The target is the serine/threonine-protein kinase Pkn1 from the Terrabacteria group, possibly a single domain of it.

Target sequence: MQTIEFESPTINEKGEIVSQTRYKAEQLTEDLGNGVHLDMIVIPSGIFQMGSLPHHGSQEEHPRHLVAVKSFMLGRSPVTQEQWKAIVGKLPPCRFKGDRLPIERVSWEQASRFCQQLAKKSGRNYRLPSESEWEYACRAASQMPFSFGPTLTTEVANYVGEHRYREESRGVYSHTTNESGKFPPNAFGLYDMHGNLWEWCADTWLDDYSSAPRDGSAYVGRKVPYHVARGGSWHEPPQNCRSATRLRVLGSDAEEFIGFRVSCDVIVS

Starting nanobody, numbered sequentially along the chain: QVQLQESGGGLVQPGGSLRLSCAASGSISSIFRTGWYRQPPGKQREWVATIFREGTTLYADSVKGRFAISRDNAKNTVYLQMNDLKPEDTAVYYCNALGPGFLSWGQGTQVTVSS

Here is the predicted structure of the unmutated complex.
Amino acid sequence: MQTIEFESPTINEKGEIVSQTRYKAEQLTEDLGNGVHLDMIVIPSGIFQMGSLPHHGSQEEHPRHLVAVKSFMLGRSPVTQEQWKAIVGKLPPCRFKGDRLPIERVSWEQASRFCQQLAKKSGRNYRLPSESEWEYACRAASQMPFSFGPTLTTEVANYVGEHRYREESRGVYSHTTNESGKFPPNAFGLYDMHGNLWEWCADTWLDDYSSAPRDGSAYVGRKVPYHVARGGSWHEPPQNCRSATRLRVLGSDAEEFIGFRVSCDVIVS
Amino acid sequence: QVQLQESGGGLVQPGGSLRLSCAASGSISSIFRTGWYRQPPGKQREWVATIFREGTTLYADSVKGRFAISRDNAKNTVYLQMNDLKPEDTAVYYCNALGPGFLSWGQGTQVTVSS
């Protein structure tokens, strides 16, 4: 475990950075071999409001409800192509090639298999995060649409910047994914939780939260072919990059705008 | 929920043209983007073109200058005009639509470019 320090911006409704706040987090670095590493951030336990209020967001984000999340670890960034190769051995046909670019064009099944192989290699319980763990970590204690504030800009995230969420200026549209560290982290020290790639979660799709778990666990129904993806992507408007946004995706789909990050349990000694 | 129906596929000679249609029904006002994809025989499905709600269009390098994506809002239909078709354009063509909480696919339409 290593204590890391980082800064996270707060932005206003006009998209202006109004402050930079220094935070600390505990980081575990997993050695994947051949000089490749994977950084995990310790996420504190807490209780948060999951989902959207009735006049906000879409029906699948309702009802807003309390979830108690135990401390866990979440990947600092989406899994990269070199990290994938170190564990699986060969790349899928990624649209955007680069060792430090995030893996994409992987199905839910392939992402789950990566977690199983990483768990076997490391001896840790690596898995896809639950949907509630993902949202909790993304919000980093914020109740705003985005962890950074009431809106989003292309100074802090990778999305279709030609569209606005509120009163911010329009920005760029990069047409591609980005390497970790191009944009600032949130208050928990997590990168690219808004935009870049939709991220697979463990959960089977539920049409709303009326039957959702309240304890941080993933909803794992019978063999329903749909799973949850979160966070938006480089190919989304800012409306689809909100902390509360959910995407229903066929688990066998392998798209250039979907990747994942890993989670694991904190081992209590 | 949004439902999508492709049409307009068929057999065409090299150098020929086809226009594919992707008709949308359901919660169509929520669609942010509509895309065309294709799956050539024995290959993975690949992206072809995208049109965003505000009208911006994007194309894969392999089809730039030959294909044009457009939308008729009155008919809730997105088109793919395919010109100067080549044998390597032979594939099942799919459309998809992405919006809040959904990514929906059509069933596909076969395009075969053969002499």

All structures and binding outcomes here are computer predictions, not measurements.

## Round 1

The nanobody received four changes: glutamate 54 to threonine, leucine 58 to valine, glycine 101 to aspartate and phenylalanine 102 to methionine. In CDR2, Glu54 had hydrogen-bonded to the target's His163, and Leu58 had rested against Tyr173. In CDR3, Gly101 had made backbone hydrogen bonds to the target's Glu60, Arg246 and Arg248, while Phe102 grazed Leu247 and Arg248.

Predicted binding was greatly reduced, and no reliable pose emerged. An aspartate near the target's Glu60 may have been repelled, though any of the changes could have contributed.

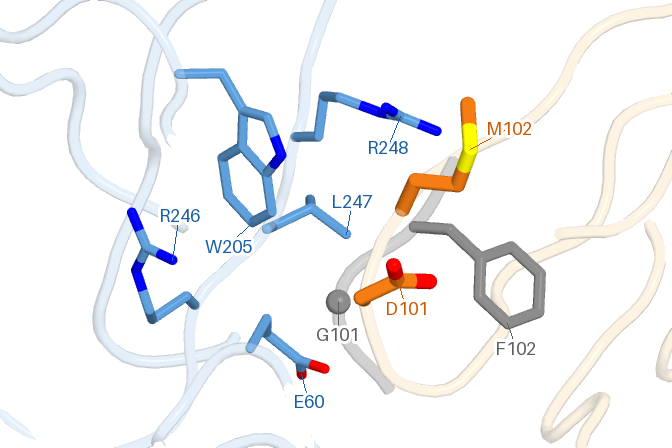
Glycine 101 to aspartate and phenylalanine 102 to methionine near the target's Glu60, Arg246 and Arg248, with old side chains gray, new ones orange and target residues blue. In every panel, a dashed line is a polar contact in that particular model; only those that persist from model to model count as bonds in the text.

## Round 2

Next came arginine 33 to tyrosine and glutamate 54 to glycine. Arg33, in CDR1, had formed a salt bridge with the target's Glu236, lain against His235 and hydrogen-bonded to its backbone. Glu54 had bonded to the target's His163.

The pair sharply reduced predicted binding and left the placement uncertain. Tyrosine lacks arginine's charge and glycine has no side chain, so both polar anchors were probably weakened.

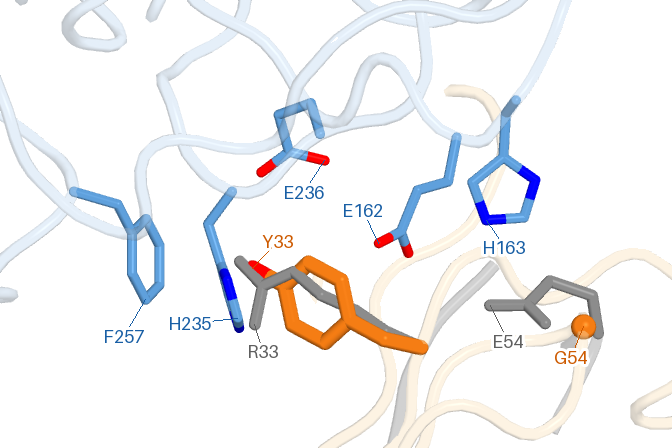
Arginine 33 to tyrosine and glutamate 54 to glycine, overlaid on the earlier pose, with the target's His163, His235 and Glu236.

## Round 3

This round combined phenylalanine 52 to leucine with glycine 99 to leucine. Phe52, in CDR2, had sat against the target's Val160 and His235; Gly99, in CDR3, had only brushed Leu247.

Predicted binding was reduced, with no trustworthy pose. Leucine may have covered His235 less well than a flat ring, or replacing glycine may have strained CDR3.

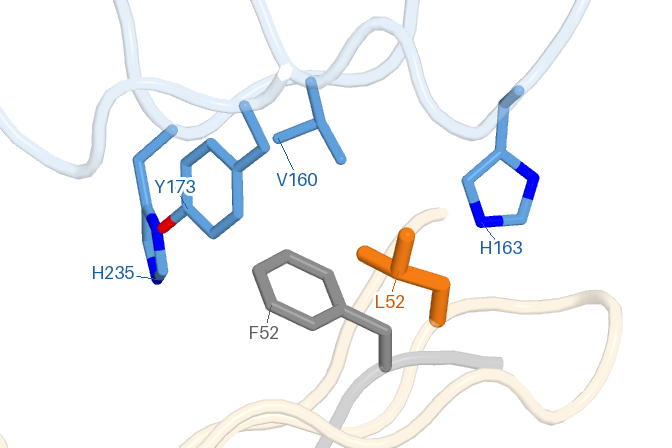
Phenylalanine 52 to leucine beside the target's Val160 and His235.

## Round 4

CDR3 took two changes, leucine 98 to tyrosine and proline 100 to glutamine. Leu98 had nestled against the target's Glu236 and Leu247, whereas Pro100 had skimmed Ser58 and Glu60.

The result was much reduced predicted binding and an unresolved binding mode. Tyrosine could have been too bulky, and losing proline could have loosened the loop.

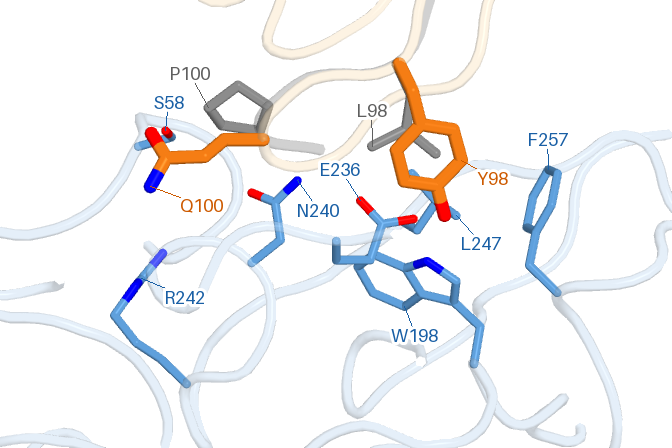
Leucine 98 to tyrosine and proline 100 to glutamine, overlaid on the earlier pose, with the target's Ser58, Glu236 and Leu247.

## Round 5

Phenylalanine 52 to glutamine was paired with glycine 101 to asparagine. The ring had contacted the target's Val160 and His235, and the glycine backbone had bonded to Glu60, Arg246 and Arg248.

Predicted binding was heavily reduced, and the nanobody could not be placed with confidence. Glutamine offers little nonpolar surface, while asparagine may have crowded a close backbone approach.

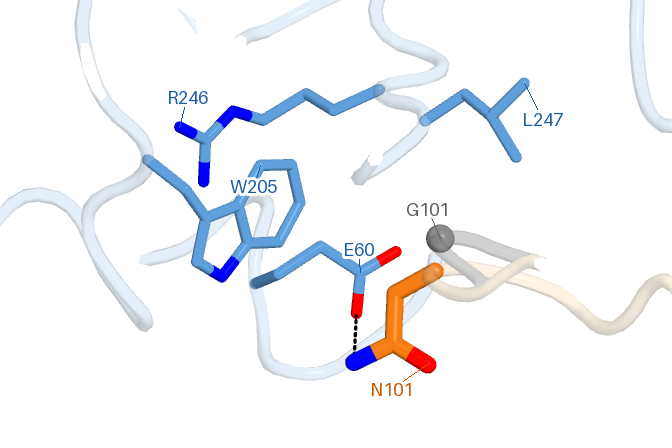
Glycine 101 to asparagine near the target's Glu60, Trp205 and Arg246.

## Round 6

The changes were threonine 50 to serine and leucine 98 to serine. Thr50, in CDR2, had touched and hydrogen-bonded to the target's His235; Leu98 had met Glu236 and Leu247.

Together they greatly reduced predicted binding, giving no dependable pose. Both removed nonpolar carbon atoms, which probably left gaps.

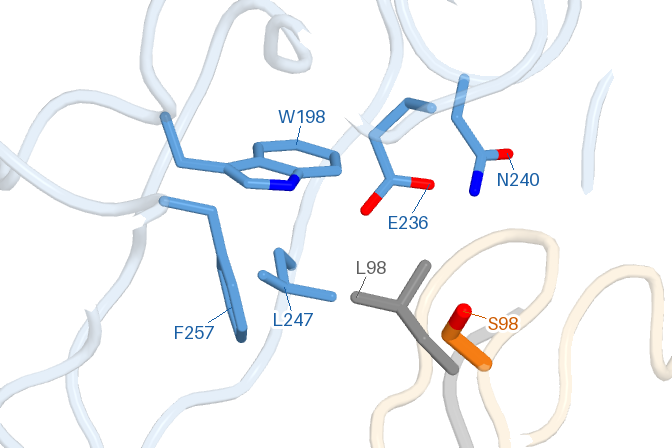
Leucine 98 to serine near the target's Glu236 and Leu247.

## Round 7

This round made four changes: phenylalanine 52 to tyrosine, leucine 58 to tyrosine, leucine 98 to isoleucine and phenylalanine 102 to tyrosine. On the target, Phe52 had contacted Val160 and His235, Leu58 Tyr173, and Leu98 Glu236 and Leu247. Phe102 had lightly touched Leu247 and Arg248.

Predicted binding was improved, and all four were carried forward in the best design so far. Tyr58 spread across the target's Val160, Glu162, Tyr173 and His175, hydrogen-bonding to Glu162. Tyr52 met His163 and Pro237 and bonded to the His235 backbone. Ile98 kept the Leu247 contact, and Tyr102 stayed peripheral. In the framework, Trp47 gained contact with the target's His235, while Arg45 lost its salt bridge to Asp253. Tyr58's broad ring and hydroxyl offered a plausible explanation, but its contribution was not isolated.

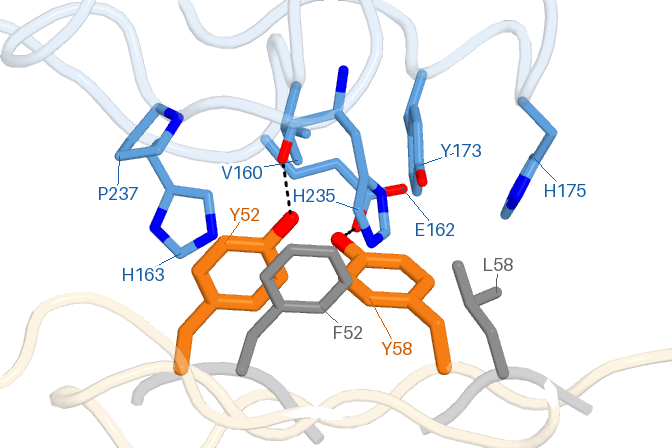
Phenylalanine 52 to tyrosine and leucine 58 to tyrosine among the target's Glu162, His163, Tyr173 and His235.

## Round 8

Tyrosine 58 to leucine came with proline 100 to serine. Tyr58 had covered the target's patch around Tyr173 and bonded to Glu162; Pro100 had made only glancing contact with Ser58 and Glu60.

Against the new best design, predicted binding was much reduced, and the pose became unreliable. Leucine had been tolerated at the start, so a more flexible CDR3 may have added to the loss of the ring.

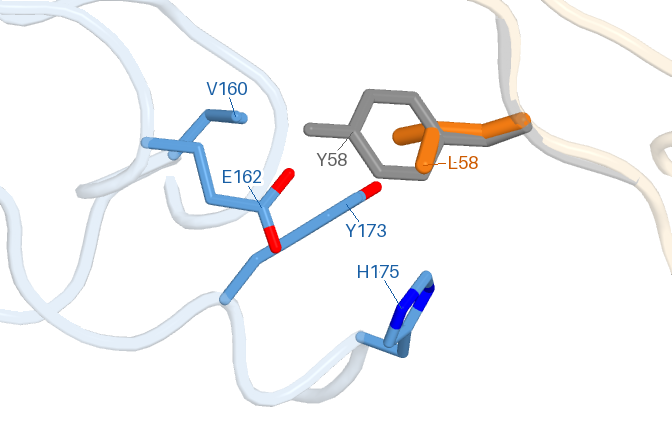
Tyrosine 58 to leucine, overlaid on the earlier pose, with the target's Glu162, Tyr173 and His175.

## Round 9

The next pair was tyrosine 58 to phenylalanine and asparagine 96 to lysine. Tyr58 had hydrogen-bonded to the target's Glu162, and Asn96, at the base of CDR3, had scarcely reached Phe257.

A large reduction in predicted binding followed, without a credible pose. Phenylalanine kept the ring but lacked the hydroxyl, which may have mattered; a charged lysine near the target's Phe257 was equally suspect.

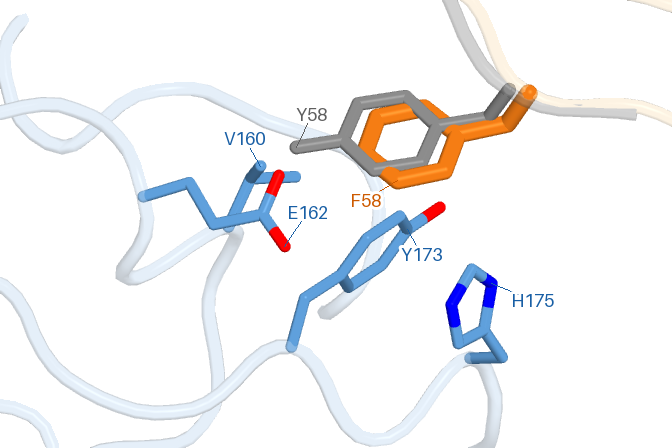
Tyrosine 58 to phenylalanine beside the target's Glu162 and Tyr173.

## Round 10

This variant carried phenylalanine 32 to leucine, tyrosine 58 to isoleucine, glycine 101 to glutamine and tyrosine 102 to proline. In the best design so far, Phe32 in CDR1 had leaned on the target's Asn240, and Tyr58 on the Tyr173 patch. Gly101 had bonded to Glu60 and Arg248, and Tyr102 had brushed Leu247 and Arg248.

Predicted binding was severely reduced, leaving no clear placement. Glutamine and proline may have distorted the CDR3 backbone, and isoleucine could not hydrogen-bond through its side chain.

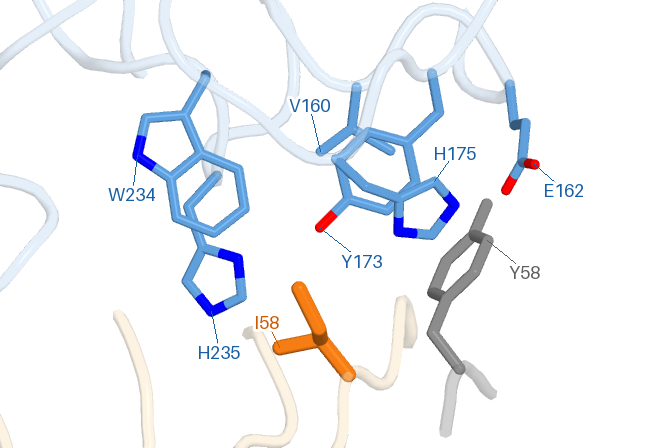
Tyrosine 58 to isoleucine near the target's Val160, Glu162 and Tyr173.

## Round 11

Tyrosine 52 to phenylalanine accompanied tyrosine 102 to arginine. Tyr52 had touched the target's His163 and Pro237 and bonded to the His235 backbone. Tyr102 had hardly engaged Leu247 and Arg248.

This improved predicted binding, and both changes entered the best design so far. Phe52 kept the ring contacts, and the nanobody's Arg33 regained its bond to the His235 backbone, suggesting that the hydroxyl had competed for it. Arg102 formed a salt bridge with the target's Asp207, though it also lay against the like-charged Arg248. Either change could have driven the gain.

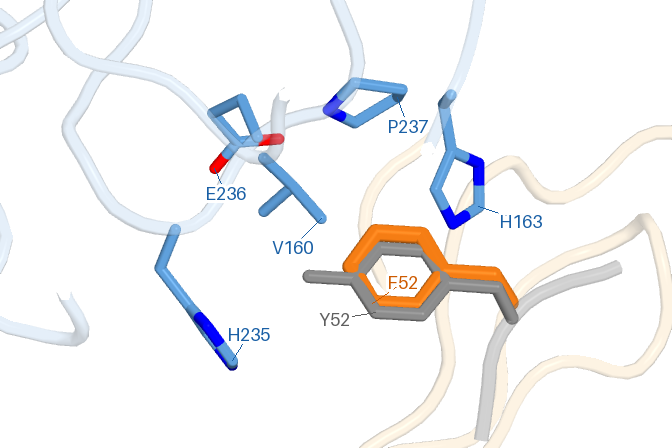
Tyrosine 52 to phenylalanine beside the target's His163, His235 and Pro237.

## Round 12

Here the changes were tyrosine 58 to lysine and arginine 102 to tyrosine. Tyr58 had contacted the target's Val160, Glu162 and Tyr173, and Arg102 had paired with Asp207.

Predicted binding was greatly reduced, and no convincing pose was found. Since Tyr102 had been tolerated before, lysine was the likelier cause: its charge might suit Glu162, but its thin chain could hardly replace a ring.

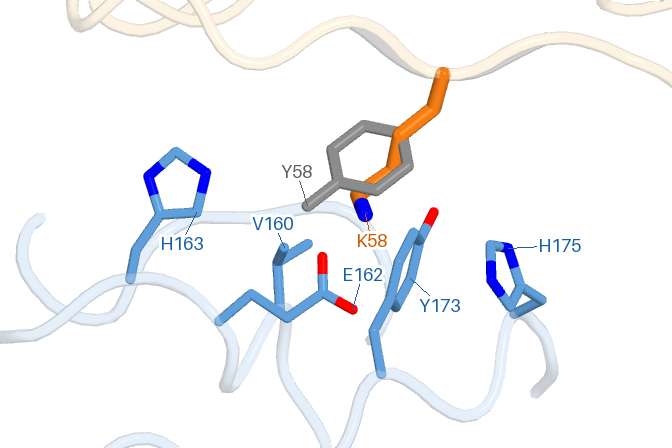
Tyrosine 58 to lysine, overlaid on the earlier pose, with the target's Val160, Glu162 and Tyr173.

## Round 13

Four changes came together: arginine 33 to tyrosine, threonine 50 to glutamine, isoleucine 98 to phenylalanine and leucine 103 to glutamate. Arg33 had held the target's His235 and Glu236, Thr50 His235, and Ile98 Leu247. Leu103, in CDR3, had lain against Leu247, Val249 and Phe257, with a backbone bond to Arg248.

The combination strongly reduced predicted binding and left the pose in doubt. A charge on that hydrophobic patch was probably costly, as the lost salt bridge and bulkier neighbors may also have been.

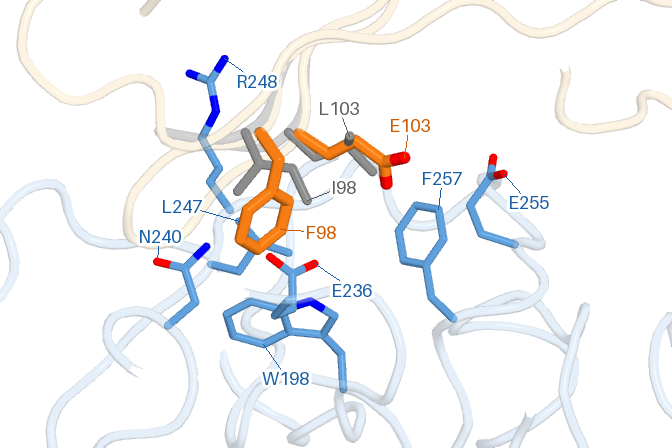
Leucine 103 to glutamate and isoleucine 98 to phenylalanine, overlaid on the earlier pose, with the target's Leu247 and Phe257.

## Round 14

Tyrosine 58 to proline was tried with glycine 101 to tyrosine. Tyr58 had covered the target's Val160 and Tyr173 and bonded to Glu162; Gly101 had bonded to Glu60 and Arg248.

Predicted binding was much reduced. Pro58 reached only the target's Tyr173. Tyr101 pressed against Glu60 and Trp205 and kept the Arg248 bond, but lost the one to Glu60. The nanobody also lost the Glu54 hydrogen bond, the Arg102 salt bridge and Leu103's contact with Leu247, suggesting that both loops had shifted, although Phe52 gained contact with Val160.

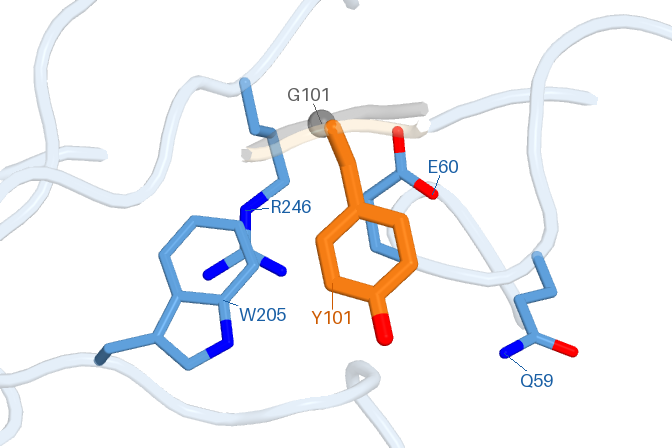
Glycine 101 to tyrosine beside the target's Glu60 and Trp205.

## Round 15

Phenylalanine 32 to serine was combined with arginine 102 to tyrosine. Phe32 had rested on the target's Asn240, and Arg102 had bridged to Asp207 while lying close to Arg248.

Predicted binding was greatly improved, making this the best design so far, with both changes kept. Ser32 hydrogen-bonded to the target's Asn240, while Tyr102 only skimmed Leu247 and Arg248. In CDR2, Phe52 added contacts with the target's Val160 and His235, and Thr56 bonded to His163. A small polar residue probably suited Asn240 and let CDR2 settle closer. Relief of the repulsion from Arg248 may also have helped, despite the lost salt bridge.

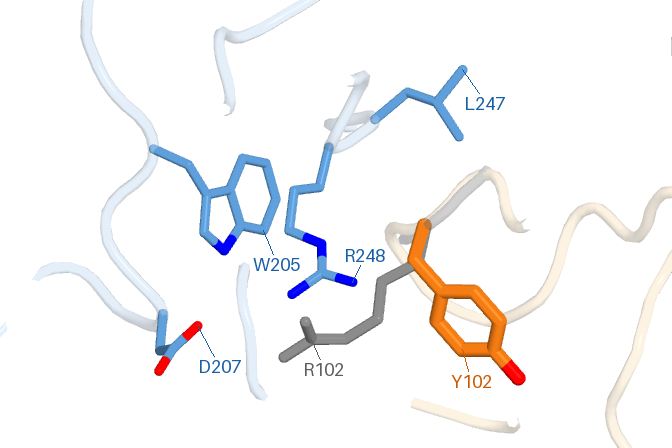
Arginine 102 to tyrosine near the target's Asp207, Leu247 and Arg248.

## Round 16

The changes were arginine 33 to asparagine and glycine 101 to alanine. Arg33 had engaged the target's His235 and Glu236, and Gly101 had bonded to Glu60 and Arg248.

A steep reduction in predicted binding resulted. Asn33 hydrogen-bonded to the target's Glu236 but lost the salt bridge and the hold on His235. Ala101 touched Glu60 and Trp205, keeping its Arg248 bond but not the Glu60 one. The nanobody's Ile98 moved from Leu247 to Glu236, Tyr102 met Arg248, and Trp105 lost its bond to Glu255. Even a methyl group may have displaced CDR3, though the loss of arginine could also explain the result.

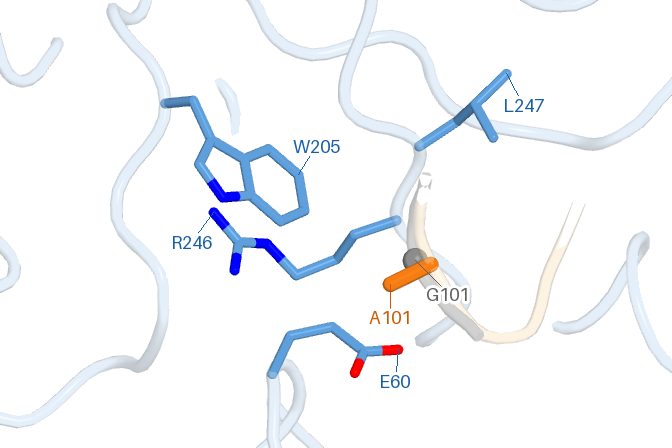
Glycine 101 to alanine beside the target's Glu60 and Trp205.

## What the predictions favor

The best design overall came from round 15. It differed from the start by Ser32, Tyr58, Ile98 and Tyr102, and had a confidently modelled interface and greatly improved predicted binding.

Final sequence: QVQLQESGGGLVQPGGSLRLSCAASGSISSISRTGWYRQPPGKQREWVATIFREGTTYYADSVKGRFAISRDNAKNTVYLQMNDLKPEDTAVYYCNAIGPGYLSWGQGTQVTVSS

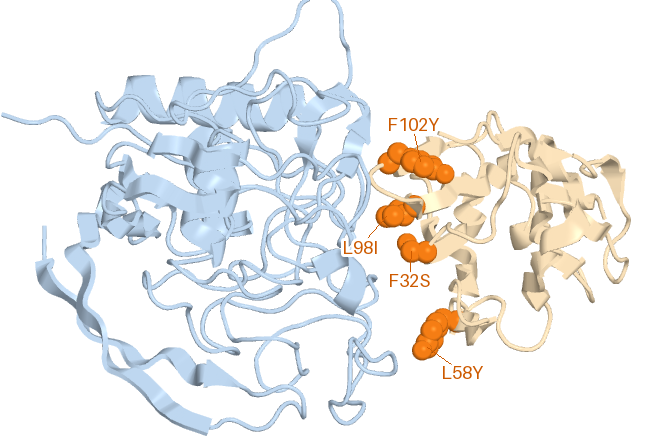
The final complex, with the target pale blue, the nanobody pale orange and side chains that differ from the start as orange spheres.

Because changes always came in groups, each preference is an inference. Around the target's His235 and Glu236, the predictions favor a nanobody with a long positive side chain at 33, threonine at 50 and an aromatic ring at 52. They favor tyrosine at 58, covering the target's Tyr173 patch and bonding to Glu162, and a small polar residue at 32, facing Asn240.

In CDR3, they favor aliphatic side chains at 98 and 103 against the target's Leu247, and glycine at 101 for backbone bonds to Glu60 and Arg248. Position 102 accepted tyrosine or arginine. The framework's Gln44, Arg45, Trp47 and Trp105 also contacted the target but were never varied.

The predictions argue against any side chain at 101, losing the charge at 33 or the tyrosine at 58, aromatic or small polar residues at 98, and a charge at 103.